# Designing a minibinder for a Bacillales thioredoxin family protein

The target is a thioredoxin family protein from Bacillales: MKVEVITSGIEGCPSCKRSVELVKSVLREFSDTEFGEINALEEIDRIQDLGFVSAGAVVIDGKVEFSSTPKEKALRKKLEKLRIRI

The starting binder is: SPQERRIRIAKKILEFVDAHINEDDGGGGGDGDDEEDIAKMKLILKFLLDSVENMPNFTAKEVIKVLKKHEKRFPKMKRAVKKAEKLYEELEAQ

The predicted pose of the binder on its target:
């Protein structure tokens, strides 16, 4: 399961930092997960294809699950739900 | 305050660029490609606006610096940024 945070690529972005720190923190509780960042200003084609998202948005296995910085409880619930196999 | 002025100037630069990326003397040709490029430029401007609003030290100079990185890919951005640099000098003189 690959979890990506959308960032602006601009140093000091608060929404980016909050989302990155939150996602990394929660992912420590989940095995078989990969963390990554999508630099929106360098990958604008990908951002357009994902639809309307803000800095701090969370993409899981190529799908936008949160269009902006999530709350911890919501992120944890989403990851637990997605980790459950068929 | 000086920081509020810097944010206001950065926002004015972004608004100026947004208004001028559609200013092309080309006819209505290239509907798919031109409109998709304009949409991508507007996404760039949206992320820069978010940065201006949430990062008090993100200045109009930083906005212009980022926009210049996109000039080779987006010729309309290059022309808009050239004009925006002149506006920036005028706003700083006030």
């Amino acid at each position: 399961m690959k979890v990506e945070v959308i960032t602006s690529g601009i140093e000091g972005c608060p929404s980016c930092k909050r989302s990155v720190e939150l996602v990394k923190s929660v992912l420590r509780e989940f095995s078989d997960t990969e963390f990554g960042e999508i630099n929106a200003l360098e990958e604008i084609d990908r951002i357009q294809d994902l639809g309307f998202v803000s800095a701090g948005a969370v993409v899981i296995d190529g799908k936008v699950e949160f269009s902006s910085t999530p709350k911890e409880k919501a992120l944890r619930k989403k990851l637990e739900k997605l980790r459950i196999r068929i | 305050s000086p920081q509020e002025r810097r944010i206001r100037i950065a926002k004015k630069i972004l608004e100026f660029v947004d208004a001028h990326i559609n200013e092309d003397d080309g006819g209505g040709g290239g509907d798919g490609d031109d409109e998709e490029d304009i949409a991508k430029m507007k996404l760039i401007l949206k992320f820069l606006l978010d940065s201006v609003e949430n990062m008090p030290n993100f200045t109009a100079k930083e906005v212009i610096k980022v926009l210049k990185k996109h000039e080779k890919r987006f010729p309309k951005m290059k022309r808009a940024v050239k004009k925006a640099e002149k506006l920036y000098e005028e706003l700083e003189a006030q």

All structures and binding effects here are computed estimates, which only experiments could confirm.

## Helix 2 and its neighbors

What happens when the binder changes from A to H at position 39 and S to T at position 51? Predicted affinity holds about level, so the starting design remains the running best. H39 rests against target Q48 and T51 only grazes target I10, while contacts with target L41, I44 and V53 are lost elsewhere, perhaps cancelling any gain.

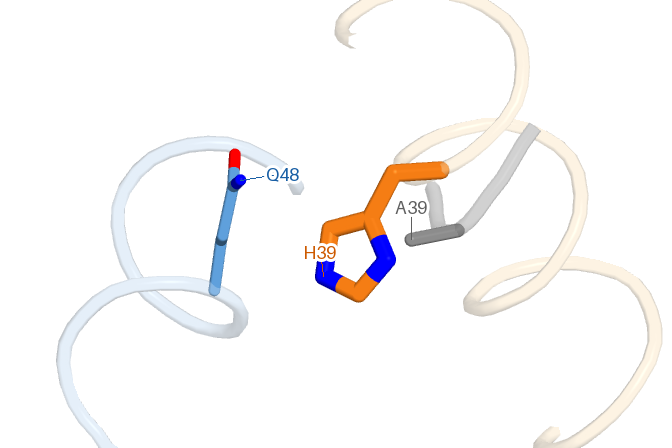
A to H at position 39 near target Q48, with the old side chain gray, the new one orange and target residues blue. Each close-up shows one of several predicted models, with close polar atoms joined by dashes; the discussion ignores those that don't recur across predictions.

How about K to E at position 40, with H to A at position 70 in helix 3? Predicted affinity decreases. Binder K40 forms a salt bridge with target D45, whereas E40 puts a like charge beside it, probably causing repulsion. A70 also loses the hydrogen bond to target L41's backbone, and the binder shifts.

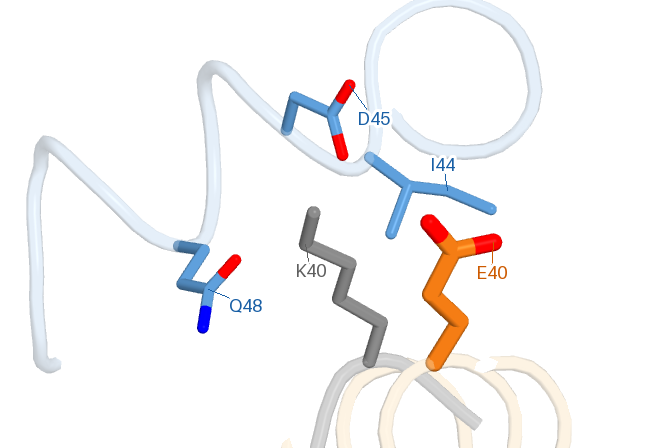
K to E at position 40, with target I44, D45 and Q48.

What follows from L to A at position 48 and R to I at position 73? The variant underperforms badly in silico and cannot be placed reliably on the target. Isoleucine cannot reproduce R73's salt bridge to target D45. Binder L48 only brushes the target, though it may support the binder's fold.

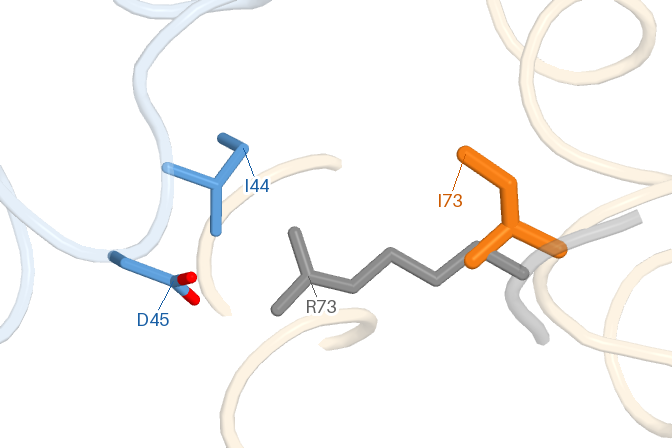
R to I at position 73, with target I44 and D45.

And L to A at position 43, with F to K at loop position 58? Predicted affinity decreases sharply, and no dependable binding arrangement emerges. Binder L43 normally lies against target I44 and Q48, and F58 against target I10, so lost hydrophobic packing is a likely cause.

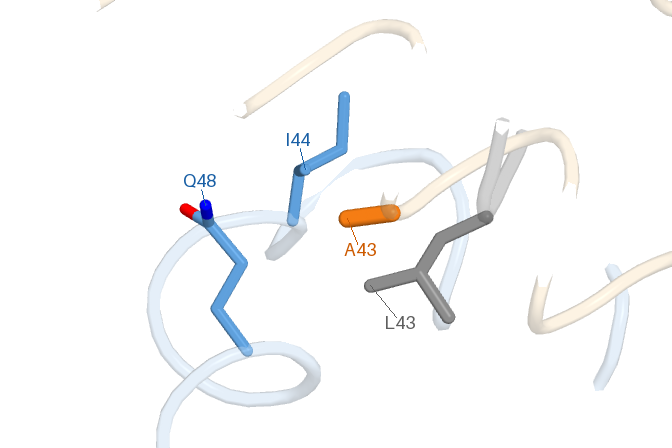
L to A at position 43, with target I44 and Q48.

How does S to W at position 51 fare alongside H to L at position 70? It underperforms in silico. The tryptophan covers target S8, I10 and L41, but hydrogen bonds to the target backbone at L41 and V53 disappear. Binder F47 also trades target I6 and S54 for F52.

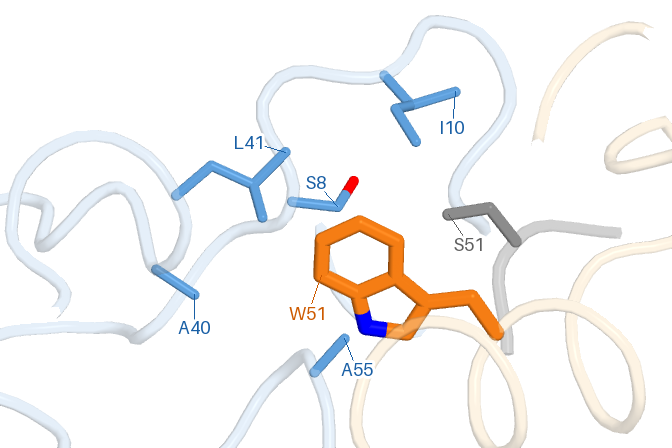
S to W at position 51, with target S8, I10 and L41.

What do L to I at position 43 and K to R at position 46 do? Predicted affinity increases greatly, making this variant the running best. Binder I43 adds target I47 to its contacts, while R46 keeps the hydrogen bond to target V53's backbone and also lies against target F52. Arginine's flat, charged end plausibly suits that aromatic ring, but neither mutation is tested alone.

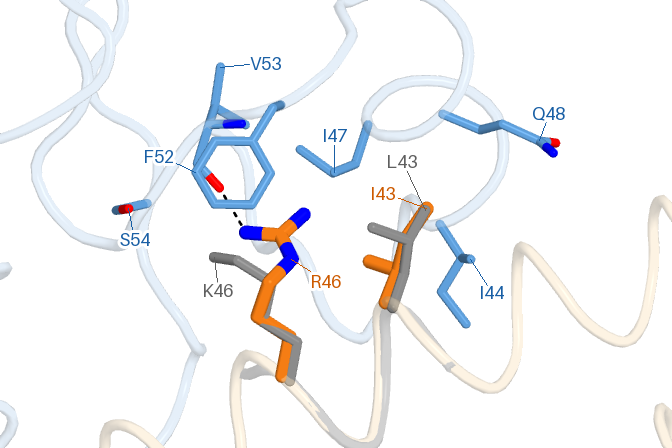
L to I at position 43 and K to R at position 46, with target I47, F52 and V53.

## The loop at position 55 and the adjoining helices

What comes of M to Y at position 55, V to I at position 63 and Y to A at position 88? Together they underperform the running best in silico. Binder Y55 retains methionine's contacts with target I10, G12 and C13, adding P14 and a hydrogen bond to S8. Contacts do not explain the decline. Positions 63 and 88 make no lasting target contact, so their mutations might disturb the binder itself.

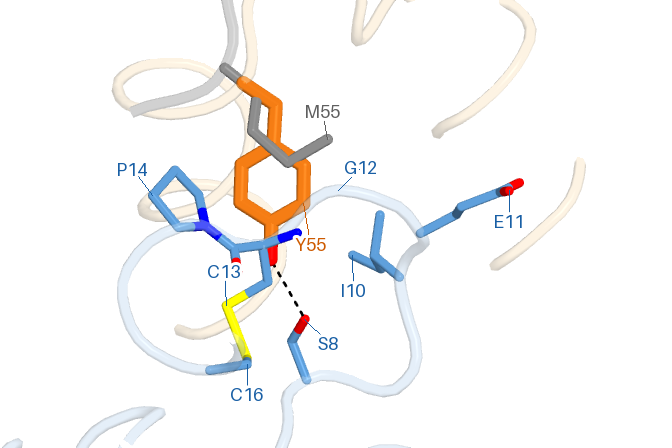
M to Y at position 55, with target S8, I10 and P14.

What if M to Y at position 55 comes instead with D to E at position 50 and S to A at position 51? Predicted affinity increases, and all three mutations carry forward. Y55 again reaches target S8 and P14, the longer E50 hydrogen bonds to target S15, and A51 skims target I10. Tyrosine makes the same contacts in both variants, suggesting that its companions decide the difference.

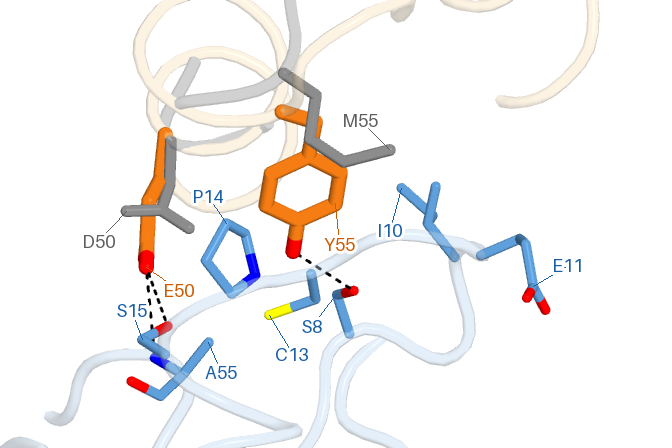
M to Y at position 55 and D to E at position 50, with target S8, P14 and S15.

How does the binder respond to I to P at position 43 and R to K at position 73? Predicted affinity decreases steeply, leaving no trustworthy model of the complex. Proline probably disrupts helix 2 where it meets target I44, I47 and Q48. Lysine keeps the charge but may reach target D45 less well.

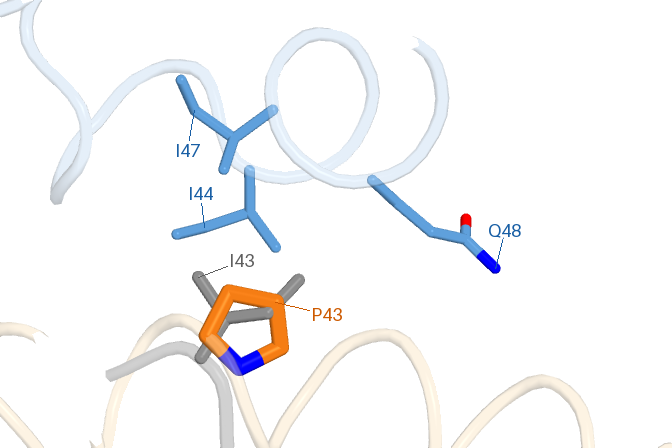
I to P at position 43, with target I44, I47 and Q48.

What about R to F at position 46 and E to V at position 50? This variant heavily underperforms in silico. F46 loses the contact with target F52 and the hydrogen bond to target V53, and V50 loses the bond to target S15. Neither hydrophobic side chain can supply such bonds.

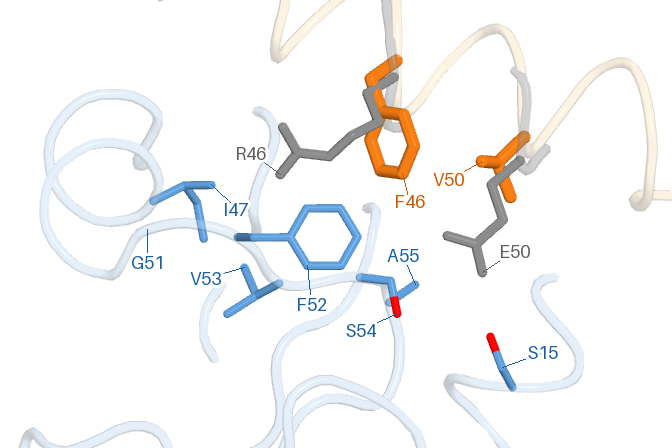
R to F at position 46 and E to V at position 50, with target S15, F52 and V53.

Where do I to L at position 43 and Y to N at position 55 lead? Predicted affinity decreases greatly. L43 touches the same target residues as isoleucine, so suspicion falls on the smaller N55. It bonds to target G12's backbone but gives up target S8, I10, C13 and P14.

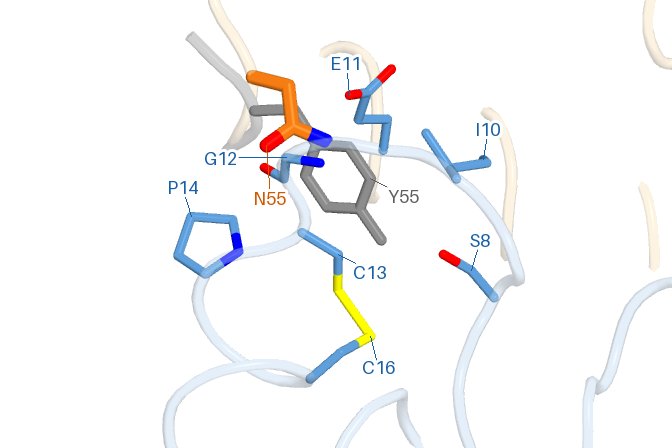
Y to N at position 55, with target S8, G12 and P14.

What is the effect of K to E at position 40, E to Q at position 50 and P to S at position 56? The result is a large decrease in predicted affinity. E40 again forfeits the salt bridge to target D45, a likely contributor. Q50 bonds to target A55's backbone instead of S15, and S56 loses a faint contact with target G12.

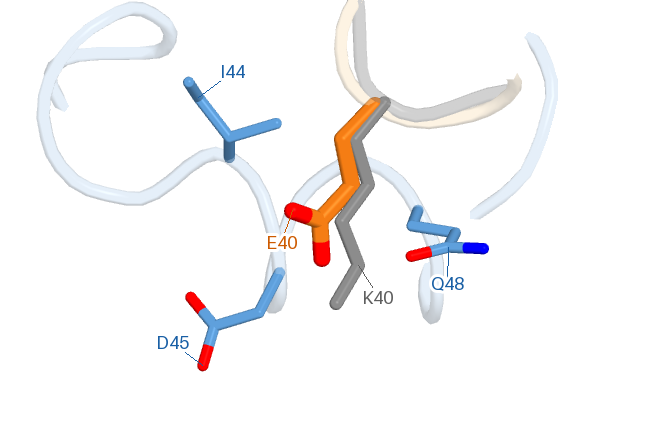
K to E at position 40, with target I44, D45 and Q48.

How do A to N at position 39, R to V at position 46 and Y to W at position 55 compare? They underperform by a wide margin in silico. The short V46 no longer holds target F52 or V53, and W55 preserves tyrosine's packing without its bond to target S8. N39, like alanine, scarcely meets target Q48.

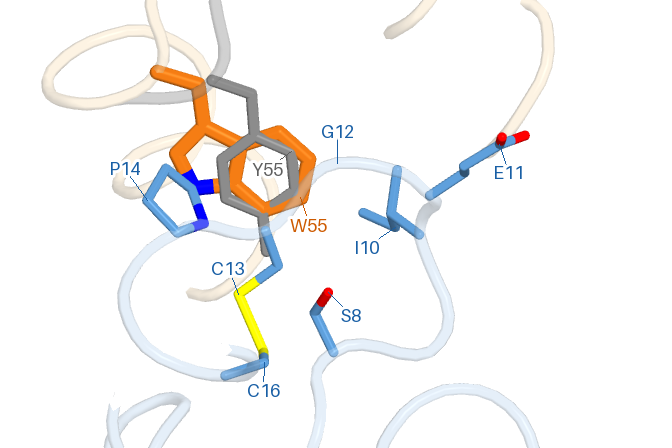
Y to W at position 55, with target S8, I10 and P14.

## Along helix 2, from target Q48 to the loop

What results from I to T at position 43 and R to N at position 46? Predicted affinity decreases. T43 exchanges packing against target I44, I47 and Q48 for a hydrogen bond to Q48, and N46 has no stable partner. These small polar residues seem too short to cover the patch.

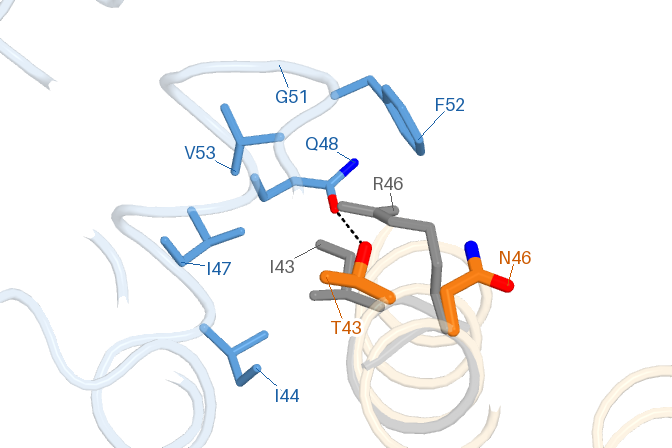
I to T at position 43 and R to N at position 46, with target I47, Q48 and F52.

And E to D at position 36, with V to A at position 52? The pair outperforms the running best in silico and replaces it. Binder D36 hydrogen bonds to target Q48, which glutamate only grazes. That bond may explain the gain, although position 52, lacking consistent target contact before or after, could act indirectly.

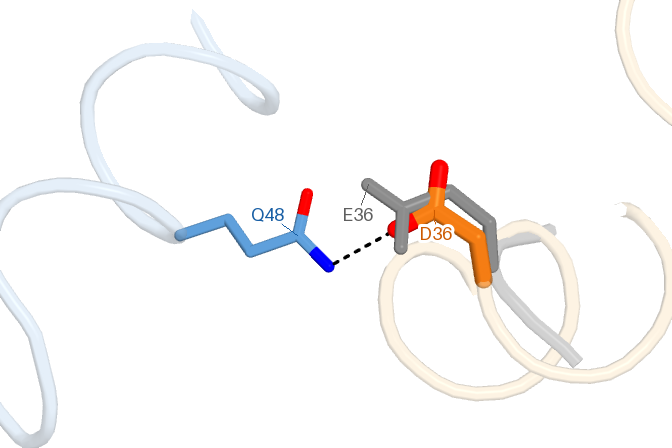
E to D at position 36, with target Q48.

What happens with I to M at position 44 and E to M at position 50? Predicted affinity decreases sharply, for reasons the contacts leave unclear. Binder M44 still meets target L41 and I44, and M50 loses only what are by now light contacts with target S15, S54 and A55. Flexible methionine may fit less snugly.

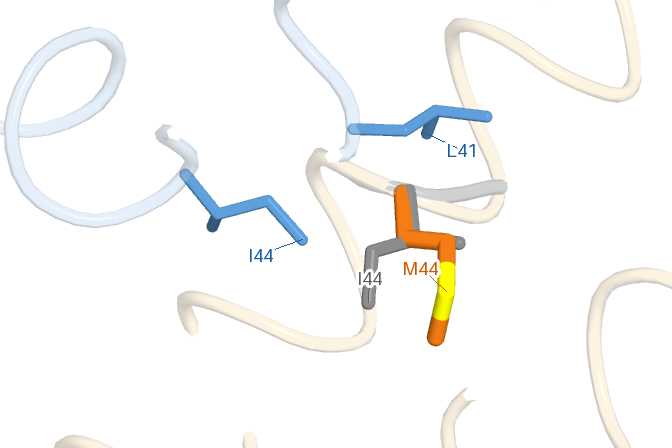
I to M at binder position 44, with target L41 and I44.

How does a variant with I to L at position 43, R to K at position 46 and Y to H at position 55 do? It underperforms severely in silico. L43 retains its partners, but K46 loses target F52 while still bonding to V53. H55 keeps tyrosine's packing yet bonds to target E11's backbone instead of S8. Either loss could matter.

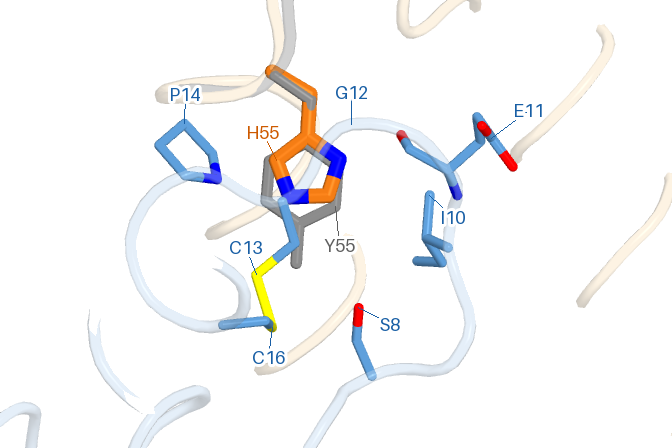
Y to H at position 55, with target S8, E11 and P14.

## The whole interface

The best design overall is: SPQERRIRIAKKILEFVDAHINEDDGGGGGDGDDEDDIAKMKIILRFLLEAAENYPNFTAKEVIKVLKKHEKRFPKMKRAVKKAEKLYEELEAQ

It carries D36, I43, R46, E50, A51, A52 and Y55, and far outperforms the start in silico, with a confidently modelled interface.

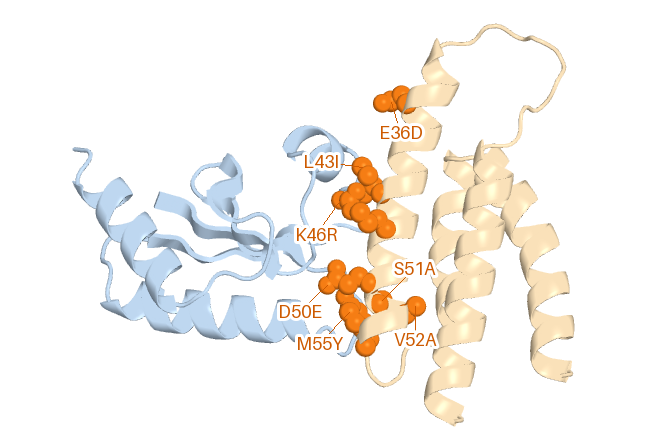
The final complex, with the target pale blue, the binder pale orange and side chains that differ from the start as orange spheres.

The predictions favor a hydrophobic center on helix 2. Binder I43 and I44 cover the target's L41, I44 and I47 patch, while F47, never mutated here, lies against target I6, A40, I47, S54 and A55. Around this center they favor arginine at 46, reaching target F52 and V53, and tyrosine at 55, which covers the target loop and bonds to S8. Binder F58 adds packing against target I10.

At the edge, the predictions favor positive K40 and R73 facing target D45, D36 bonding to target Q48, and H70 bonding to target L41's backbone. They disfavor an acid at 40, small residues or proline at 43, and hydrophobic replacements at 46 or 50. Because every variant combines mutations, each preference remains an inference.